The nanobody covered a patch of loops and short helical stretches on an ATP-binding protein from Pseudomonadota, a surface where aromatic side chains and small residues lie among a few charged ones. The structures and outcomes described here were all computed, and none was measured at the bench.

Target sequence: MIKNSLLAFLLIPGVALADAHGGAAVGTFDIDGQRVLVNAAQMTLYTFDKDDGATSSCYDGCAGSWPPVLAEAGAALPEGFALTERRDGTRQVTYNGQPLYLWAGDSAPGEMTGDGVGGVWHVAKP

Starting nanobody: DVQLVESGGGLVQPGGSLRLSCAYSGSISSIDYVDWYRQAPGKERELVAGIMDFDGVDADSTNYADSVKGRFTISRDSAKNTVYLQMNSLKPEDTAVYYCNALVRSRGKFNHYWGQGTQVTVSS

Structure prediction before any mutation:
């Protein structure tokens, strides 16, 4: 029987590439009964109302408090996630066309202390 | 330690105006946000307006709740360590205790500080 067929069955890299942490893995996680977007360290991700579509408006001091979620070209991203270019040529992960950020005020996975800050920062949800 | 003191509240007729002040003092390295909240009796506290106080934002640094857009204006005088809320065309539903809140960064940690509140009453 075709024993070499077993390797042909392994050719599809499927969702396993979405879990590879060779760049910035992003996904969803349940926190307090809500599904939220997280990075590879399960830190909560945020959107910023002042962004212009997929164009980030957050640089310098803003980006110091709300670091952009970055990924390398070719990083495997789950459905709904994409990349946008920042002014410095780095690539920021987006979800449904909105750039994603971390919050420097969160110190551990499961924290969502950036939600509602200034009325313009929101926990990112699928 | 940081202190916030609101002032300027009072009784005003519908259609009138008030200007609230939030004076902040204490050991402050930087303030990221100064926001005005309000809480009416029996209601949850709600954001009214906010102003961002850091660099690097390529957009308007102010934000307003839909219910106050076009009537309220938030502004800052950094030299006086004061944030203002100009409230025009006041309505009975604007009756609440108004609080200022500051998000302060110190040693890589963020803390919210609240004032004691100032009462605004809009009554015919």
């Amino acid at each position: 029987m075709i024993k070499n067929s077993l390797l042909a069955f392994l050719l599809i890299p499927g969702v396993a590439l979405a879990d590879a942490h060779g760049g910035a893995a992003v996904g969803t996680f349940d926190i307090d009964g809500q599904r939220v977007l997280v990075n590879a360290a399960q830190m909560t991700l945020y959107t910023f109302d002042k962004d212009d579509g997929a164009t980030s408006s957050c640089y310098d001091g803003c980006a110091g408090s709300w670091p952009p979620v970055l990924a390398e070209a070719g990083a495997a991203l789950p459905e709904g996630f994409a990349l946008t270019e920042r002014r410095d040529g780095t690539r920021q992960v987006t979800y449904n066309g909105q750039p994603l950020y971390l919050w420097a005020g969160d110190s551990a996975p499961g924290e969502m202390t950036g939600d509602g800050v200034g009325g313009v920062w929101h926990v990112a949800k699928p | 330690d940081v202190q916030l003191v609101e002032s300027g509240g009072g009784l005003v007729q519908p259609g009138g105006s008030l200007r609230l002040s939030c004076a902040y003092s204490g050991s402050i390295s930087s303030i990221d946000y100064v926001d005005w909240y309000r809480q009416a009796p029996g209601k949850e506290r709600e954001l009214v307006a906010g102003i961002m106080d850091f660099d690097g934002v390529d957009a308007d640094s102010t934000n307003y709740a839909d219910s106050v857009k076009g009537r309220f204006t938030i502004s800052r005088d950094s030299a006086k360590n004061t944030v203002y809320l100009q409230m025009n065309s006041l309505k009975p539903e604007d009756t609440a205790v108004y609080y200022c809140n500051a998000l302060v960064r110190s040693r890589g940690k963020f803390n919210h500080y609240w004032g004691q509140g100032t009462q605004v009453t809009v009554s015919s």

Numbering runs sequentially along each chain, without an antibody scheme. At the start, CDR2 lay across target F48, K50 and S57 to C62, CDR1 reached target S65 and the V117 to W121 loop, and CDR3 rested on target W103 to G105. Every replacement was made in the binder, and each mutant was compared with the incumbent, the best design so far.

## D32V and M52V

Combining D32V in CDR1 with M52V in CDR2 was predicted to impair binding severely. D32 had hydrogen-bonded to target S65, and M52 had packed against target F48 and K50. Valine lacks both the carboxylate and methionine's reach, but the mutant could not be placed reliably, leaving the cause open.

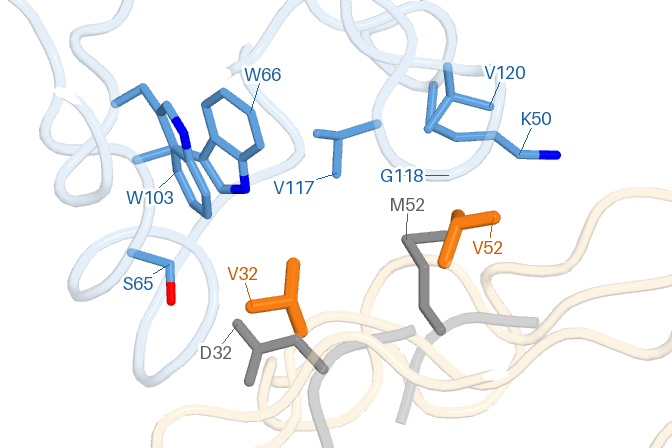
D32V and M52V near target K50, S65, W103 and V120, with old side chains gray, new ones orange and target residues blue. Only one of the repeated predictions is pictured each time, with dashes for its possible hydrogen bonds; some don't hold up in repeat predictions, and the text doesn't count them.

## Y33T and M52V

With Y33T in CDR1 alongside M52V, predicted affinity was lower. Y33 had packed on target V117, G118 and W121 and hydrogen-bonded to W121; the small threonine only grazed V117 and G118. V52 kept target F48 and K50 and added G118 and V120. The binder shifted, bringing its D32 against target W66 but losing CDR2 contacts with target F48, Y59 and C62, which may have outweighed the additions.

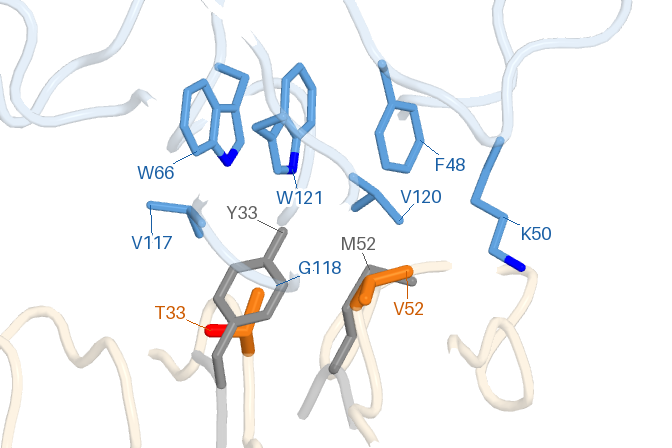
Y33T and M52V with target F48, K50, V117, G118 and W121.

## M52V and V57D

The CDR2 pair M52V and V57D ranked far lower and gave no dependable binding geometry. V57 had packed on target F48 and C62, a nonpolar setting where a carboxylate could be costly, although M52V also altered a side chain touching that phenylalanine.

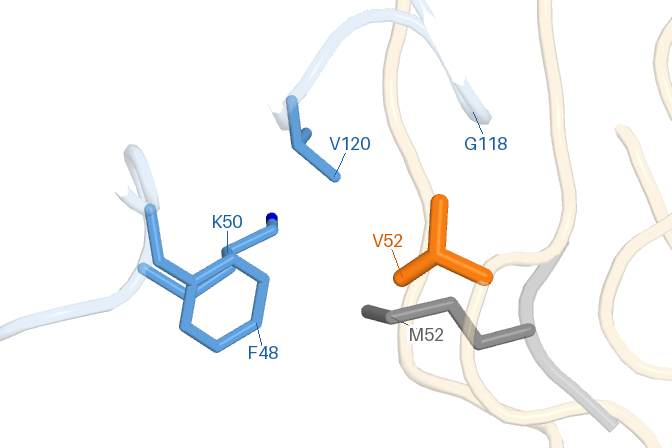
M52V laid onto the earlier pose, beside target F48, K50, G118 and V120.

## D32V and Y33T

Together, the CDR1 replacements D32V and Y33T were predicted to improve binding. V32 gave up the hydrogen bond to target S65 and packed on target W103, while T33 made only glancing contact with target V117 and G118. A nonpolar group against the indole, with less bulk next door, may have seated the loop better. Each replacement had ranked lower when paired with M52V, so context evidently mattered. This mutant became the incumbent.

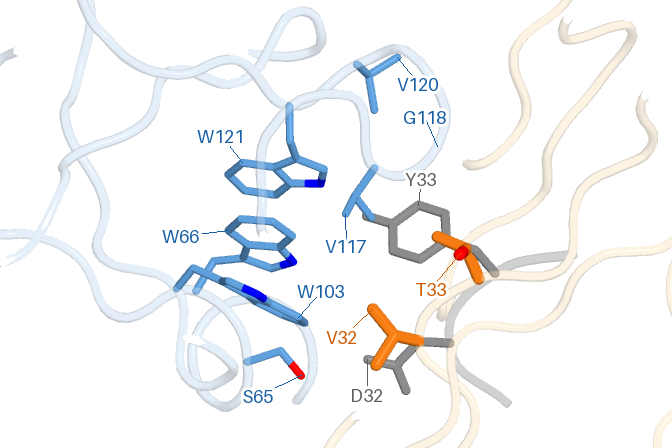
D32V and Y33T with target S65, W66, W103, V117 and W121.

## G56L and D58I

G56L and D58I, both in CDR2, were predicted to be tolerated, with no real change in rank. G56 had made a backbone hydrogen bond to target Y59, and D58 had made one to target S57, along with a salt bridge to target R87. L56 instead packed on target F48, K50, S57 and C62, and I58 on target D52, T55 and S57. Binder V57 moved from target F48 and C62 to S57 and Y59, forming its own backbone bond to S57. The new contacts apparently just repaid those lost, and the incumbent stayed.

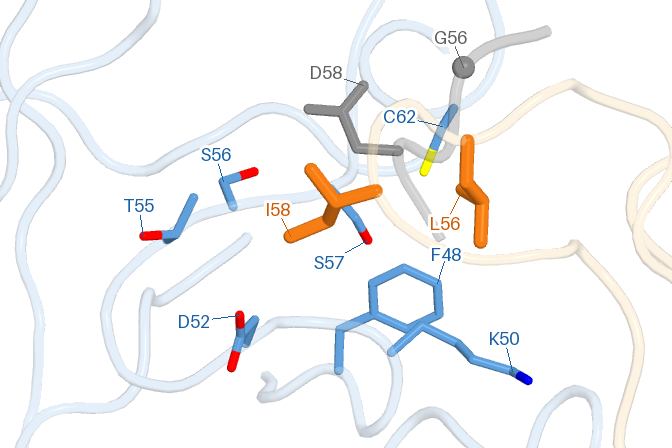
G56L and D58I near target F48, K50, T55, S57 and C62, with the old binder laid onto the new pose.

## V57Q and L103Y

A large predicted loss followed V57Q in CDR2 and L103Y in CDR3. Q57 left valine's place on target F48 and C62 to hydrogen-bond with target R87, while Y103 packed on target W103 and V117 as leucine had. Binder F54 gained target F48, but backbone hydrogen bonds from binder G56, D58 and D60 disappeared. A disturbed CDR2 is a plausible cause, though the bulkier tyrosine cannot be cleared.

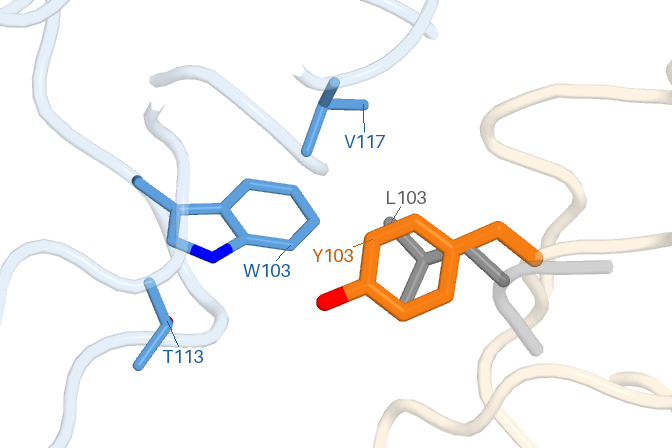
L103Y with target W103, T113 and V117.

## G56W and D58R

The mutant carrying G56W and D58R in CDR2 ranked lower. W56 packed on target Y59 and D60 in place of glycine's backbone bond, R58 found no lasting partner, and binder V57 came off target F48 and C62. Reversing the charge that had paired with target R87 probably hurt, and here there was little new packing to compensate.

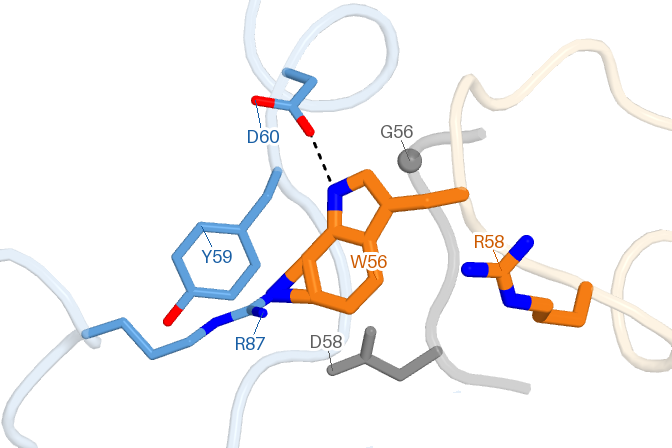
G56W and D58R near target Y59, D60 and R87, with the old binder laid onto the new pose.

## G56P and D58Q

At the same CDR2 positions, G56P and D58Q were predicted to be strongly damaging. P56 touched target D60, and neutral Q58 merely brushed target S57 and R87. Binder D55 took over the salt bridge and met target Y59, and binder F54 reached target F48, but binder V57 lost its packing and binder D60 its bond to target K50. Proline restricts the backbone and has no amide hydrogen, so it may have forced an unfavorable loop shape.

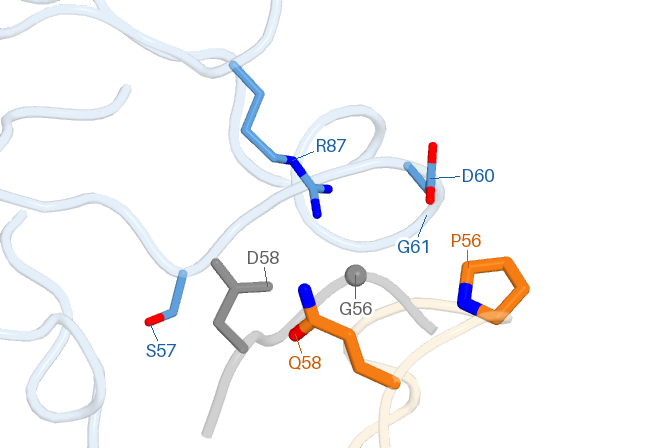
G56P and D58Q near target S57, D60, G61 and R87, with the old binder laid onto the new pose.

## L103F and R105S

Predicted affinity was much lower with L103F and R105S in CDR3, and no convincing complex emerged. L103 had packed on target W103 and V117, whereas R105 had no persistent contact. As with tyrosine, a rigid ring may have fitted leucine's site poorly, but serine could also have changed the loop.

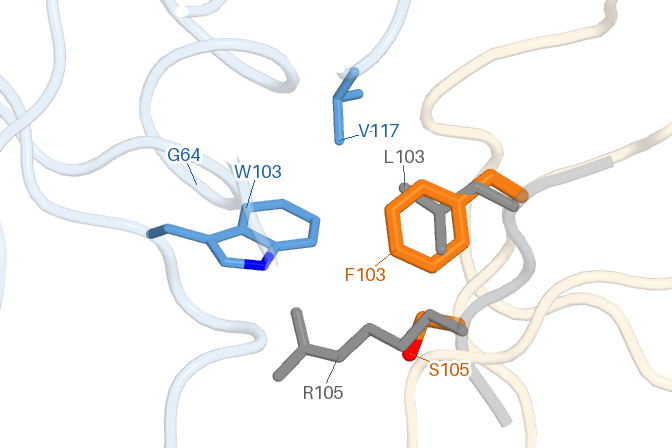
L103F and R105S with target G64, W103 and V117.

## M52R and F110M

M52R in CDR2 with F110M in CDR3 ranked far below the incumbent, and its placement was uncertain. M52 had rested on target F48, and F110 on target W103, A104 and G105. Arginine would bring positive charge near target K50, and methionine would remove a flat ring; either could have been responsible.

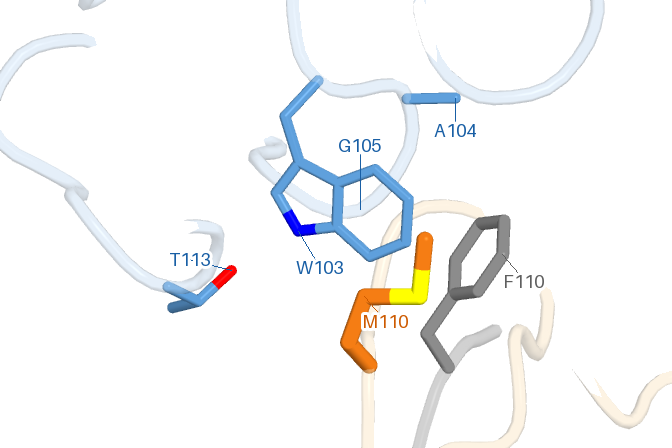
F110M laid onto the earlier pose, beside target W103, A104, G105 and T113.

## T33Y and V57A

Restoring the CDR1 tyrosine with T33Y, together with V57A in CDR2, was predicted to impair binding greatly. No trustworthy pose remained. Alanine would offer target F48 and C62 less surface than valine had, and tyrosine would return bulk where T33 had skimmed target V117 and G118. The first mutant had also combined binder V32 with Y33, hinting at a poor pairing, though both carried another change.

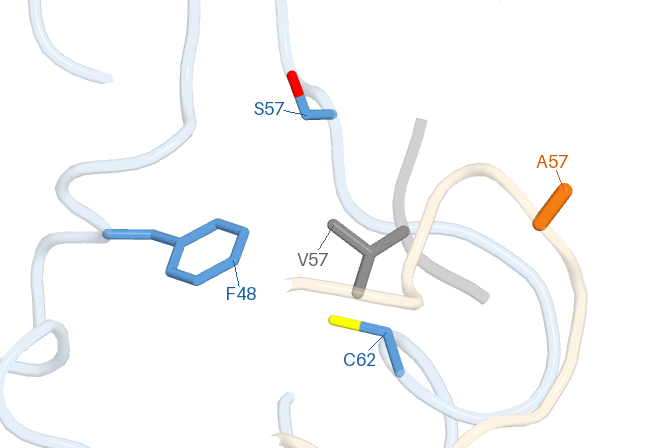
V57A laid onto the earlier pose, beside target F48, S57 and C62.

## T33R and F110M

T33R in CDR1 and F110M in CDR3 brought a steep predicted loss, without a well-defined complex. Arginine put a long, charged chain where threonine had lightly met target V117 and G118, and the ring covering target W103 to G105 was gone again. Both F110M mutants fared badly, which suggests the ring mattered without isolating it.

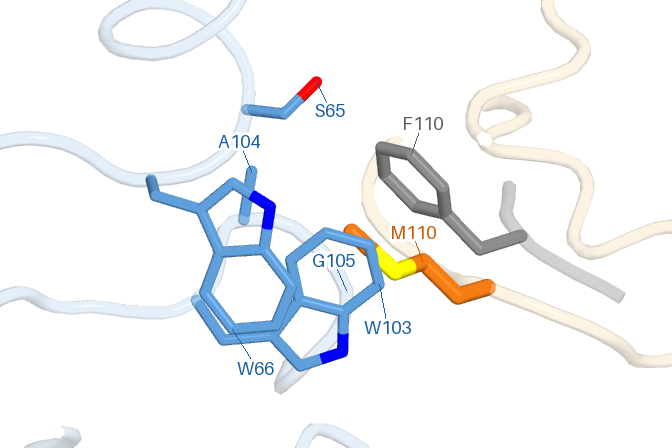
F110M laid onto the earlier pose, with target S65, W66, W103, A104 and G105.

## G56R and L103R

Two arginines, G56R in CDR2 and L103R in CDR3, were predicted to be highly damaging and left the binder's position unresolved. G56 had bonded to the backbone of target Y59, and L103 had packed on target W103 and V117. Burying a charge against that nonpolar pair was a likely penalty, although position 56 may have contributed.

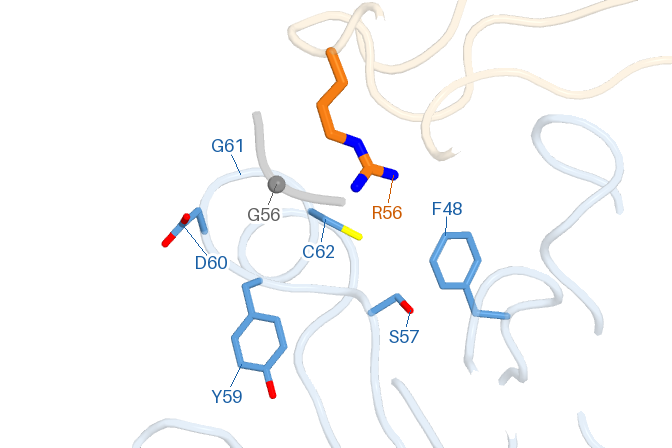
G56R laid onto the earlier pose, near target F48, Y59, D60 and C62.

## M52V and R105K

M52V in CDR2 with R105K in CDR3 gave a large predicted gain. Where M52 had touched target F48, V52 packed on target K50, G118 and V120. K105, like the arginine, made no sustained contact. Binder G56 lost its backbone bond to target Y59, and binder V57 left target F48 and C62.

The compact valine may have let the binder settle against the G118 to V120 loop. Since earlier M52V mutants had all ranked lower, any benefit presumably depended on having both V32 and T33, or on the lysine, whose share was never separated. This mutant became the incumbent.

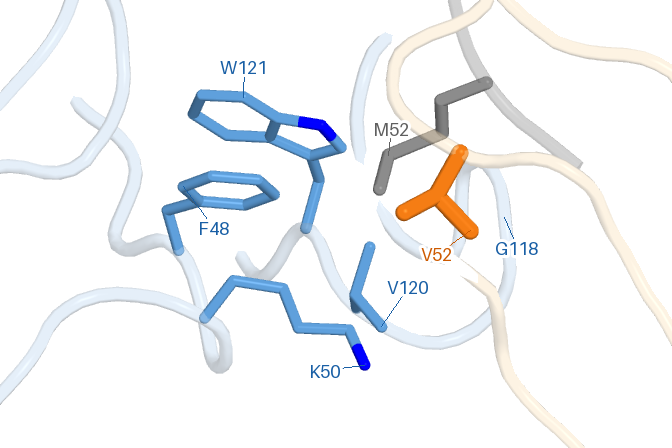
M52V with target F48, K50, G118, V120 and W121.

## V57Y and F110Y

Adding V57Y in CDR2 and F110Y in CDR3 left predicted affinity essentially unchanged. V57 had by now been resting on target D60, and Y57 held no stable contact. Y110 covered target W103, A104 and G105 as phenylalanine had, consistent with a ring being the useful feature. Binder D55 gained a hydrogen bond to the backbone of target G61, while binder V32 lost target W66. The incumbent was retained.

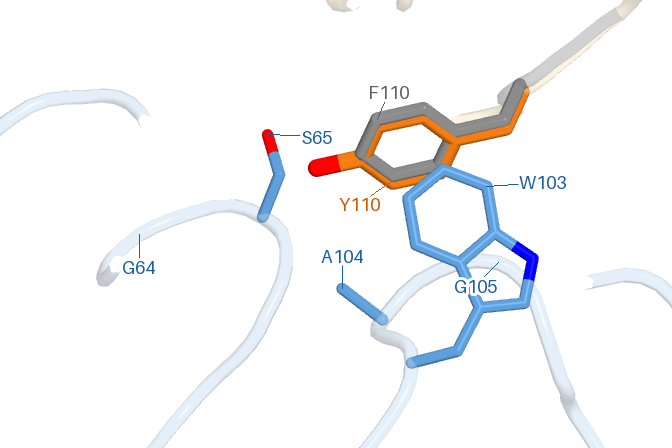
F110Y with target G64, S65, W103, A104 and G105.

## What the target wanted

The best design carried D32V, Y33T, M52V and R105K. It ranked far higher than the start, and its interface was predicted with confidence.

Final nanobody: DVQLVESGGGLVQPGGSLRLSCAYSGSISSIVTVDWYRQAPGKERELVAGIVDFDGVDADSTNYADSVKGRFTISRDSAKNTVYLQMNSLKPEDTAVYYCNALVKSRGKFNHYWGQGTQVTVSS

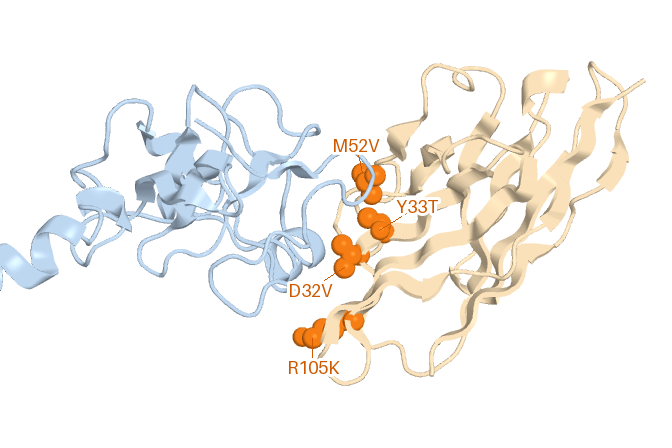
The final complex, with the target pale blue, the binder pale orange and the side chains that differ from the start as orange spheres.

The predictions favored nonpolar packing around target W103: valine at binder position 32, which also met target S65 and W66, leucine at 103, which also met target V117, and an aromatic ring at 110 over target A104 and G105. They favored valine at binder 52 against target K50, G118 and V120, in company with V32, a small T33 and K105. In the framework, which was never varied, the backbone of T62 hydrogen-bonded to target K50, while N63 bonded to the backbone of target G118 and packed on V120.

Binder positions 56 and 58 accepted aliphatic side chains, and 57 accepted tyrosine once it had left target F48 and C62. Although every replacement was tested in a pair, the predictions argued against arginine at binder 33, 52, 56, 58 or 103, rings at 103, methionine at 110, proline or tryptophan at 56, and polar or smaller residues at 57 while it still packed on target F48 and C62.